Student: The target is a DUF4333 domain-containing protein from Microlunatus, possibly just one domain of it. Our binder is a 92-residue minibinder.

Target: MNTAVMNAADQPVIAWPKITATLGTGAEQTVEGTLVINGVPHRCRAASTDLLRTGMIAKCTATAIMLGRPVRVEVIEAVQTDDRAPSQSWTLAVRPDGIVQELDSRGRIVGTGDDLLSIEGPCRGCGISTPVTSTRCTSCGTAEPLAVAADQQR

Starting binder: SEKEYRKALKEAYEINKKKLKERYKSVKKDQEKKGASKEIMEELAKLKKLMSKFFSKIEKEFDNDDVTNKELEDLLNKKFSKLNRMASDLEQ

Backbone model:
Amino acid sequence: MNTAVMNAADQPVIAWPKITATLGTGAEQTVEGTLVINGVPHRCRAASTDLLRTGMIAKCTATAIMLGRPVRVEVIEAVQTDDRAPSQSWTLAVRPDGIVQELDSRGRIVGTGDDLLSIEGPCRGCGISTPVTSTRCTSCGTAEPLAVAADQQR
Amino acid sequence: SEKEYRKALKEAYEINKKKLKERYKSVKKDQEKKGASKEIMEELAKLKKLMSKFFSKIEKEFDNDDVTNKELEDLLNKKFSKLNRMASDLEQ
């Protein structure tokens, strides 16, 4: 019985481990970004911004699952590639169930969560819509179905 | 509340500590199986020593009522960033 955790629903989302997602522009046919988790950078590349975001969320969701609690993610999107530091940032909570919510400056969730669903994206192996909580595609068996890790170019 | 926040920080710390210890053991076993150089094995020993030192420091600060939650977060970020980078370097 989990009644002992009912007060935990009001907990602030803690700011450690620190997770920073930086989304930039990429080459002509790809977008790139970097996800820094707990001091370790993970370079990411995808065919679209939506795929990049979903893959980054999947990796953050895996972290949240490991910790059994939401993680705080600072998102920084570049407005211009050759000018200065990103002009847009916001803070998200990524939950172990794959739901993503915005946080205010005090670490409080902004808005209601009544209609929120787990984030989903297309499996890299077969294209079927897959929740970010999945470690393996239920249709084709692909491990890490939403992964966007950058490969070495050949 | 601040007390609930601190409890959550401590719980996250304990999980990360356990995961880093497991990661260390895995890296060490892999390097021993590969016949890693003396230099690599020395770096593994340095990492283990730092883990012990940093975990002791962090736990002492959690028990210090004068240390704020923000200060604990900063300490955790700093110490784990270094430990995780060292472990990542040894996995490559």

What is the site like?

Tutor: It is mostly loop, from the target's Gln11 to Pro17 plus Asn38 and Arg69, with Met66 and Leu67 in a helix and a few strand residues. The binder meets it with helices 1 and 3. Every structure and binding effect here is computed, not measured.

Student: Each mutant is built on the best design so far, the parent, and all mutations are in the binder. What does E11S do?

Tutor: Glu11 forms a salt bridge with the target's Arg69. The mutant is expected to bind about as well, so the parent stays. Ser11 makes no steady contact, while the binder's Ala8 now touches Arg69. The bridge seems dispensable.

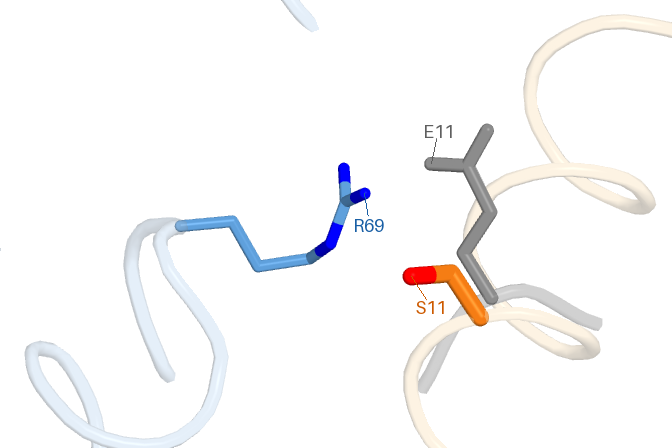
E11S near Arg69, with the old side chain gray, the new one orange and the target blue. Throughout, dashed lines are the polar contacts of just the one model drawn; the text follows the consensus of the predictions, so the two can differ.

Student: And Y5E?

Tutor: Tyr5 rests against the target's Pro12 and Ile14 and hydrogen-bonds to the Ala15 backbone. We expect a weaker binder. Glu5 retains only Pro12, probably because it cannot replace the ring's broad nonpolar face.

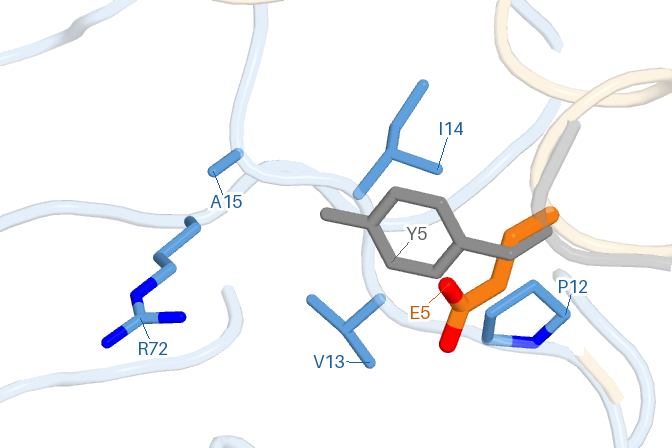
Y5E beside the target's Pro12, Ile14 and Ala15.

Student: What about E73A with L76T?

Tutor: Glu73 touches the target's Ala15 and hydrogen-bonds to its backbone; Leu76 lies against the target's Trp16. This is expected to be a much weaker binder. It has no reliable placement, and either shortened side chain could be responsible.

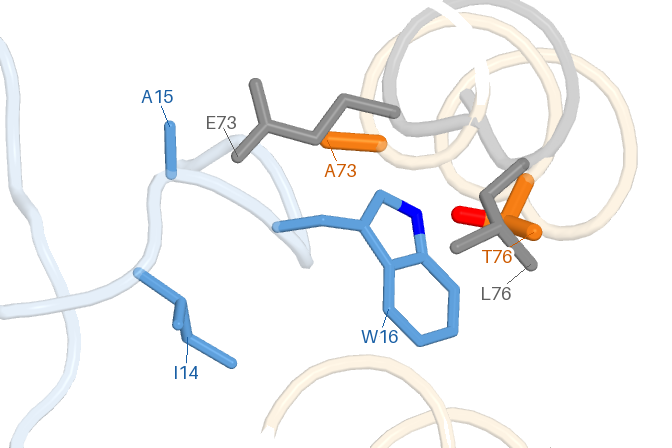
E73A and L76T overlaid on the parent's pose, near the target's Ala15 and Trp16.

Student: E4I with E73D?

Tutor: Glu4 only grazes the target's Gln11, while Glu73 holds Ala15. Again, a much weaker binder is expected. Ile4 settles against Gln11, but Asp73 just brushes Ala15 and Trp16. Aspartate may be too short for the backbone bond, though Ile4 could contribute.

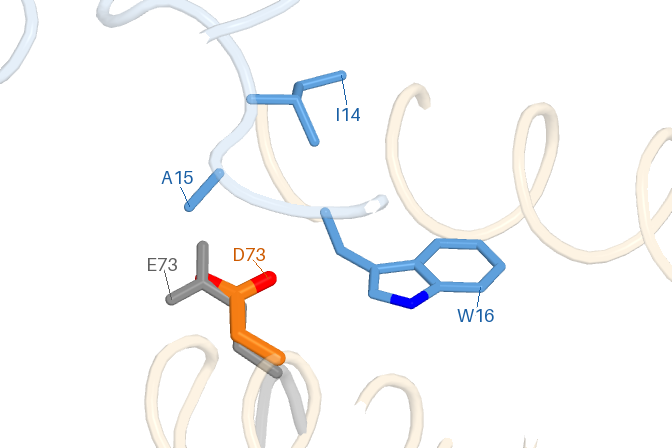
E73D beside the target's Ala15 and Trp16.

Student: How does E73W fare?

Tutor: It replaces that same partner of Ala15. Predicted binding is far weaker, and the complex is uncertain. With all three replacements faring badly, glutamate's length and polarity together seem to suit this spot.

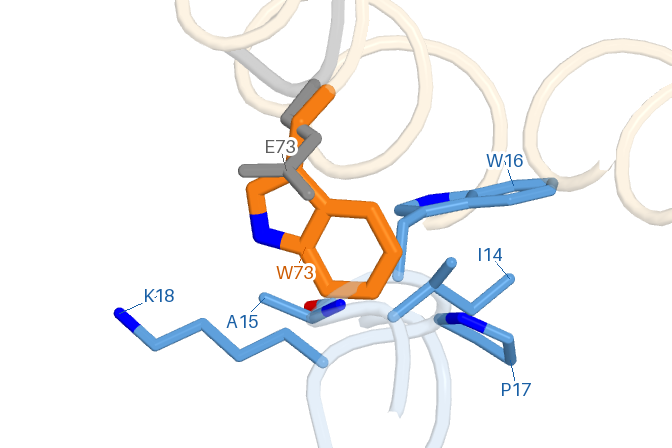
E73W overlaid on the parent's pose, near the target's Ala15 and Trp16.

Student: And F80I?

Tutor: Phe80 leans on the target's Trp16. Expected binding is essentially unchanged. Ile80 keeps the contact, so an aromatic ring seems unnecessary.

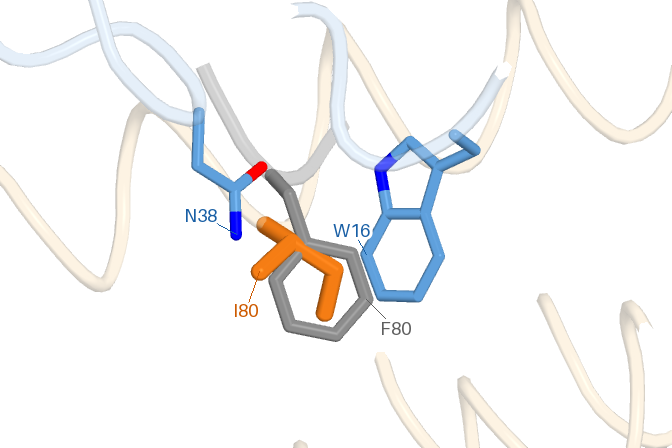
F80I beside the target's Trp16 and Asn38.

Student: What happens with A8G?

Tutor: Ala8, in helix 1, lightly touches the target's Ile14 and Arg69. The mutant is expected to be a stronger binder and becomes the parent. Gly8 has the same faint contacts, and Glu73 stops resting on Ala15. These contacts don't explain the gain.

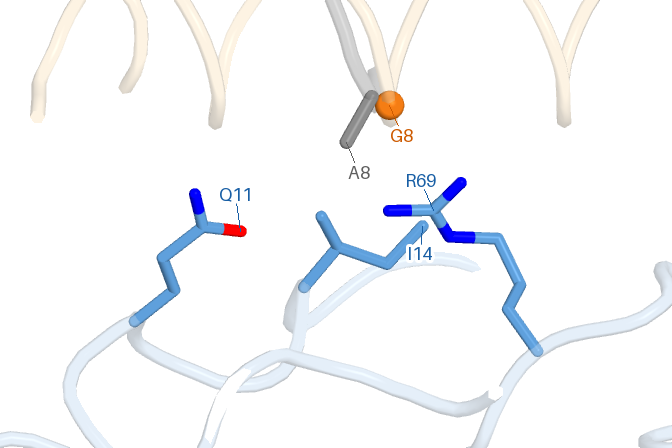
A8G near the target's Ile14 and Arg69.

Student: Y13A with F80Y?

Tutor: The binder's Tyr13 skims the target's Trp16, and Phe80 sits against it. Little change is expected, so the Gly8 parent stays. Ala13 and Tyr80 preserve those contacts, suggesting that both positions have some freedom.

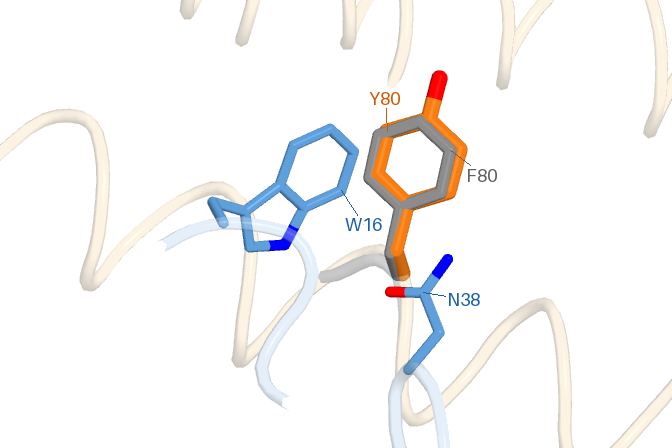
F80Y beside the target's Trp16 and Asn38.

Student: Y5G with I15Y?

Tutor: Tyr5 grips the loop from Pro12 to Ala15, and Ile15 meets the target's Met66 and Leu67. Expect a much weaker binder, with no dependable binding arrangement. Removing the Tyr5 ring is a likely cause, but added bulk at 15 may matter too.

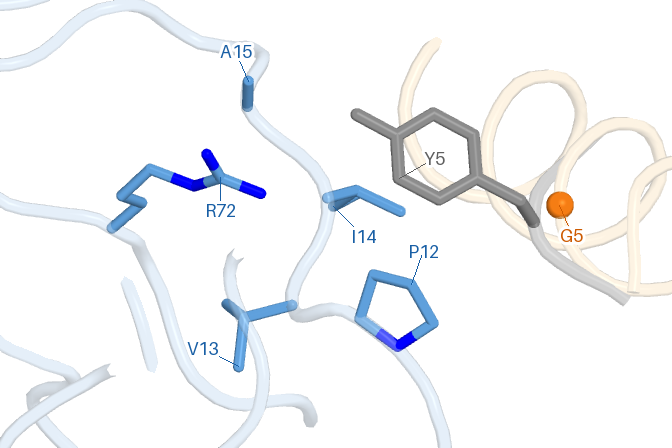
Y5G overlaid on the parent's pose, near the target's Pro12, Ile14 and Ala15.

Student: L9I with I15W?

Tutor: Leu9 contacts the target's Ile14, and Ile15 the Met66 and Leu67 patch. The pair is expected to bind far more weakly. Ile9 only brushes Ile14 and Trp16, while Trp15 keeps the patch. Glu73 regains its hold on Ala15 and touches Trp16, so extra contacts need not help. A bulky Trp15 may shift the fit, but neither mutation is isolated.

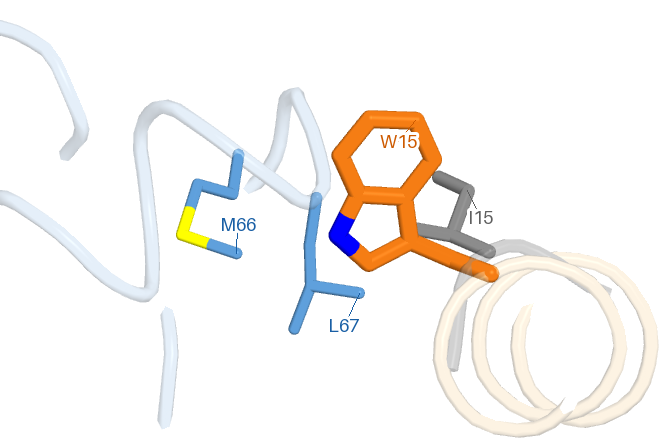
I15W beside the target's Met66 and Leu67.

Student: What about L9W with L76Q?

Tutor: These leucines cover the target's Ile14 and Trp16, respectively. A much weaker binder is expected, and its position is unresolved. Crowding at 9 or polarity at 76 could each disrupt nonpolar packing.

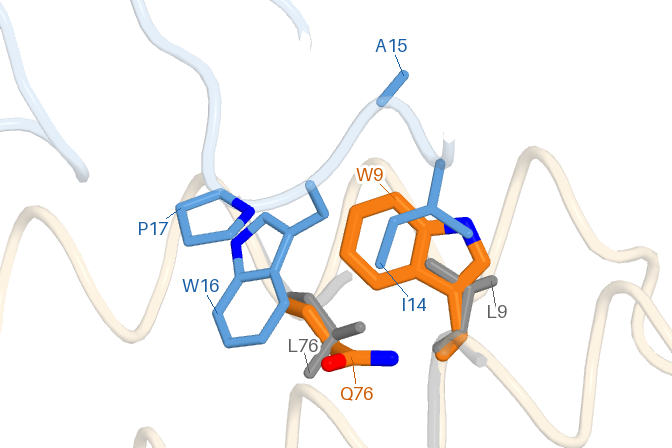
L9W and L76Q overlaid on the parent's pose, near the target's Ile14 and Trp16.

Student: N77D with S88H?

Tutor: Asn77 hydrogen-bonds to the target's Trp16 and touches Lys18; Ser88 has no steady partner. We expect a stronger binder, and both mutations enter the parent. Asp77 loses the hydrogen bond but stays against Lys18, while His88 reaches the target's Val40. Either charge attraction or the added packing might help.

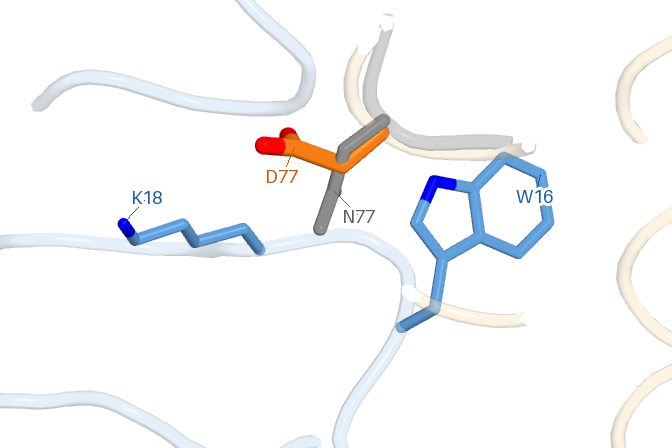
N77D beside the target's Trp16 and Lys18.

Student: Y5I with L76V?

Tutor: Tyr5 spans Pro12, Ile14 and Ala15, and Leu76 abuts Trp16. This mutant is expected to be a much weaker binder. Ile5 keeps only Pro12, although Val76 still touches Trp16 and Asp77 joins it. The lost tyrosine contacts are the clearer suspect, without clearing Val76.

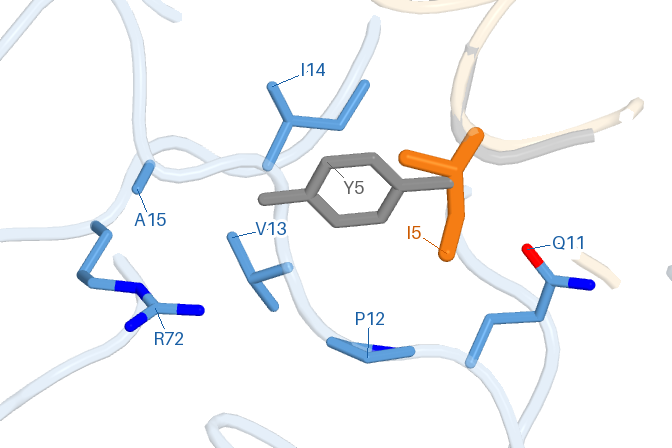
Y5I beside the target's Pro12, Ile14 and Ala15.

Student: And Y5F with D77I?

Tutor: Tyr5 supplies that backbone hydrogen bond, and Asp77 adjoins the target's Lys18. Expected binding drops sharply, and no trustworthy complex emerges. Phenylalanine lacks tyrosine's hydroxyl, and isoleucine puts a nonpolar group beside a charge; either could be costly.

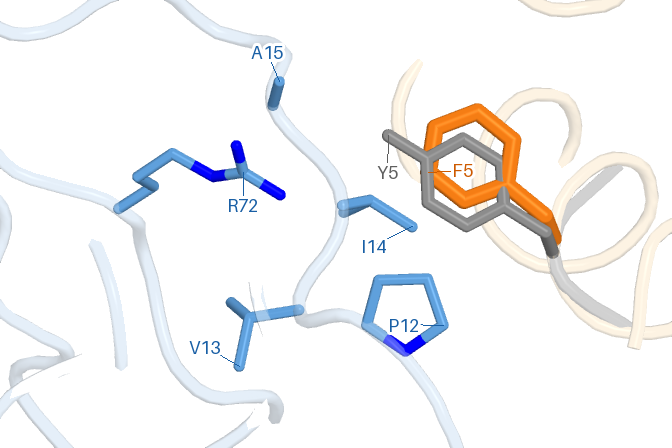
Y5F overlaid on the parent's pose, near the target's Pro12, Ile14 and Ala15.

Student: L9N with D77P?

Tutor: Leu9 sits against Ile14, and Asp77 against Lys18. A far weaker binder is expected, with its placement in doubt. Proline lacks the backbone NH that a helix needs and may distort helix 3, though Asn9 could share the blame.

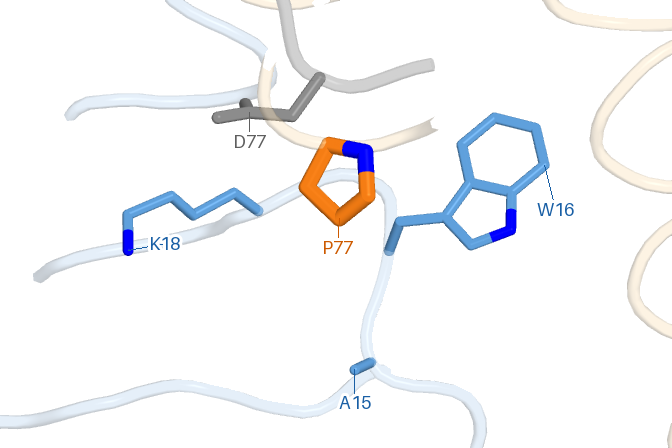
D77P near the target's Ala15, Trp16 and Lys18.

Student: What does D77N do alone?

Tutor: It removes the charge beside Lys18, restoring the original residue. The mutant is expected to bind much like the parent, which keeps Asp77. Asn77 still touches Lys18. This suggests that His88 supplied most of the earlier gain.

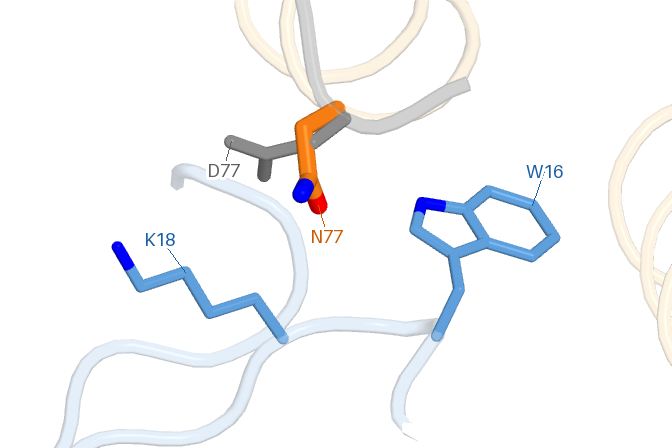
D77N beside the target's Trp16 and Lys18.

Student: N16F with F80I?

Tutor: The binder's Asn16 touches the target's Trp16 and hydrogen-bonds to Asn38; Phe80 also touches Trp16. No real change is expected, so neither mutation is kept. Phe16 contacts Trp16, Pro17, Met66 and Leu67, Ile80 stays on Trp16, and the binder's Ser81 bonds to the Asn38 backbone. These gains may offset the lost hydrogen bond.

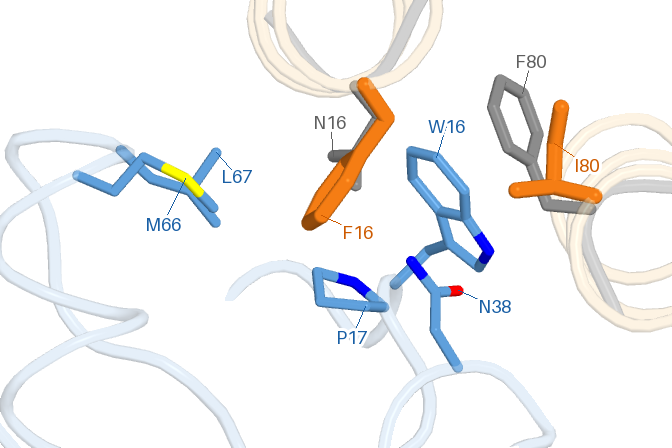
N16F and F80I among the target's Trp16, Pro17, Asn38, Met66 and Leu67.

Student: And L9E?

Tutor: Leu9 lies against the target's Ile14. Predicted binding is about level, and the parent stays. Glu9 only grazes Ile14, so this contact seems optional. The earlier losses involving position 9 may owe more to the accompanying mutations.

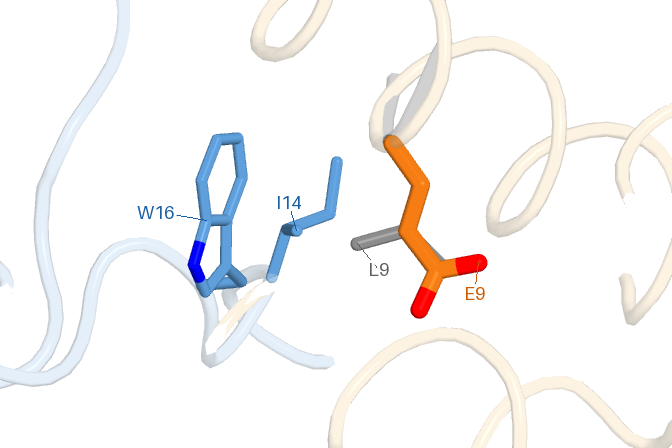
L9E near the target's Ile14 and Trp16.

Student: Which design is best overall?

Tutor: The one carrying A8G, N77D and S88H. It is expected to be a stronger binder than the start, and its interface is confidently predicted.

Final binder: SEKEYRKGLKEAYEINKKKLKERYKSVKKDQEKKGASKEIMEELAKLKKLMSKFFSKIEKEFDNDDVTNKELEDLLDKKFSKLNRMAHDLEQ

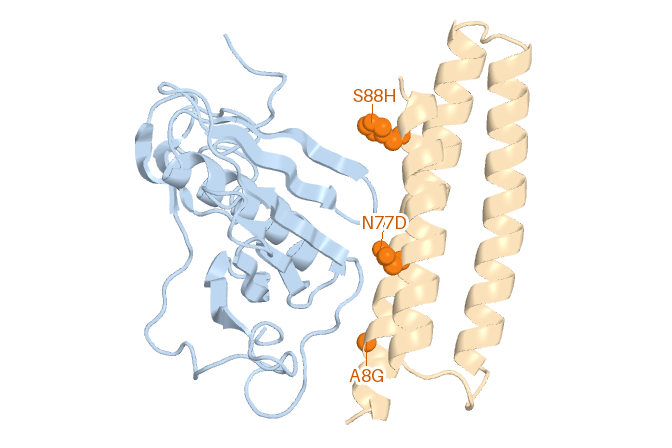
The final complex, with the target pale blue, the binder pale orange and the changed side chains as orange spheres.

Student: So what does this target want?

Tutor: The predictions favor tyrosine at binder position 5, covering the target's Pro12 and Ile14 and bonding to the Ala15 backbone. They favor nonpolar side chains around the target's Trp16: Ala12, Leu76, and phenylalanine, isoleucine or tyrosine at 80. Ile15 suits Met66 and Leu67, although the evidence at 15 and 76 comes only from paired mutations.

They also favor glycine at 8, histidine at 88 against Val40, and aspartate or asparagine at 77 beside Lys18. Positions 9, 11, 13 and 16 appear more forgiving.

They argue against replacing Tyr5 or Glu73, even though Glu73 has no steady contact in the final model. Large rings at 15, smaller or polar residues at 76, and proline or isoleucine at 77 also look best avoided.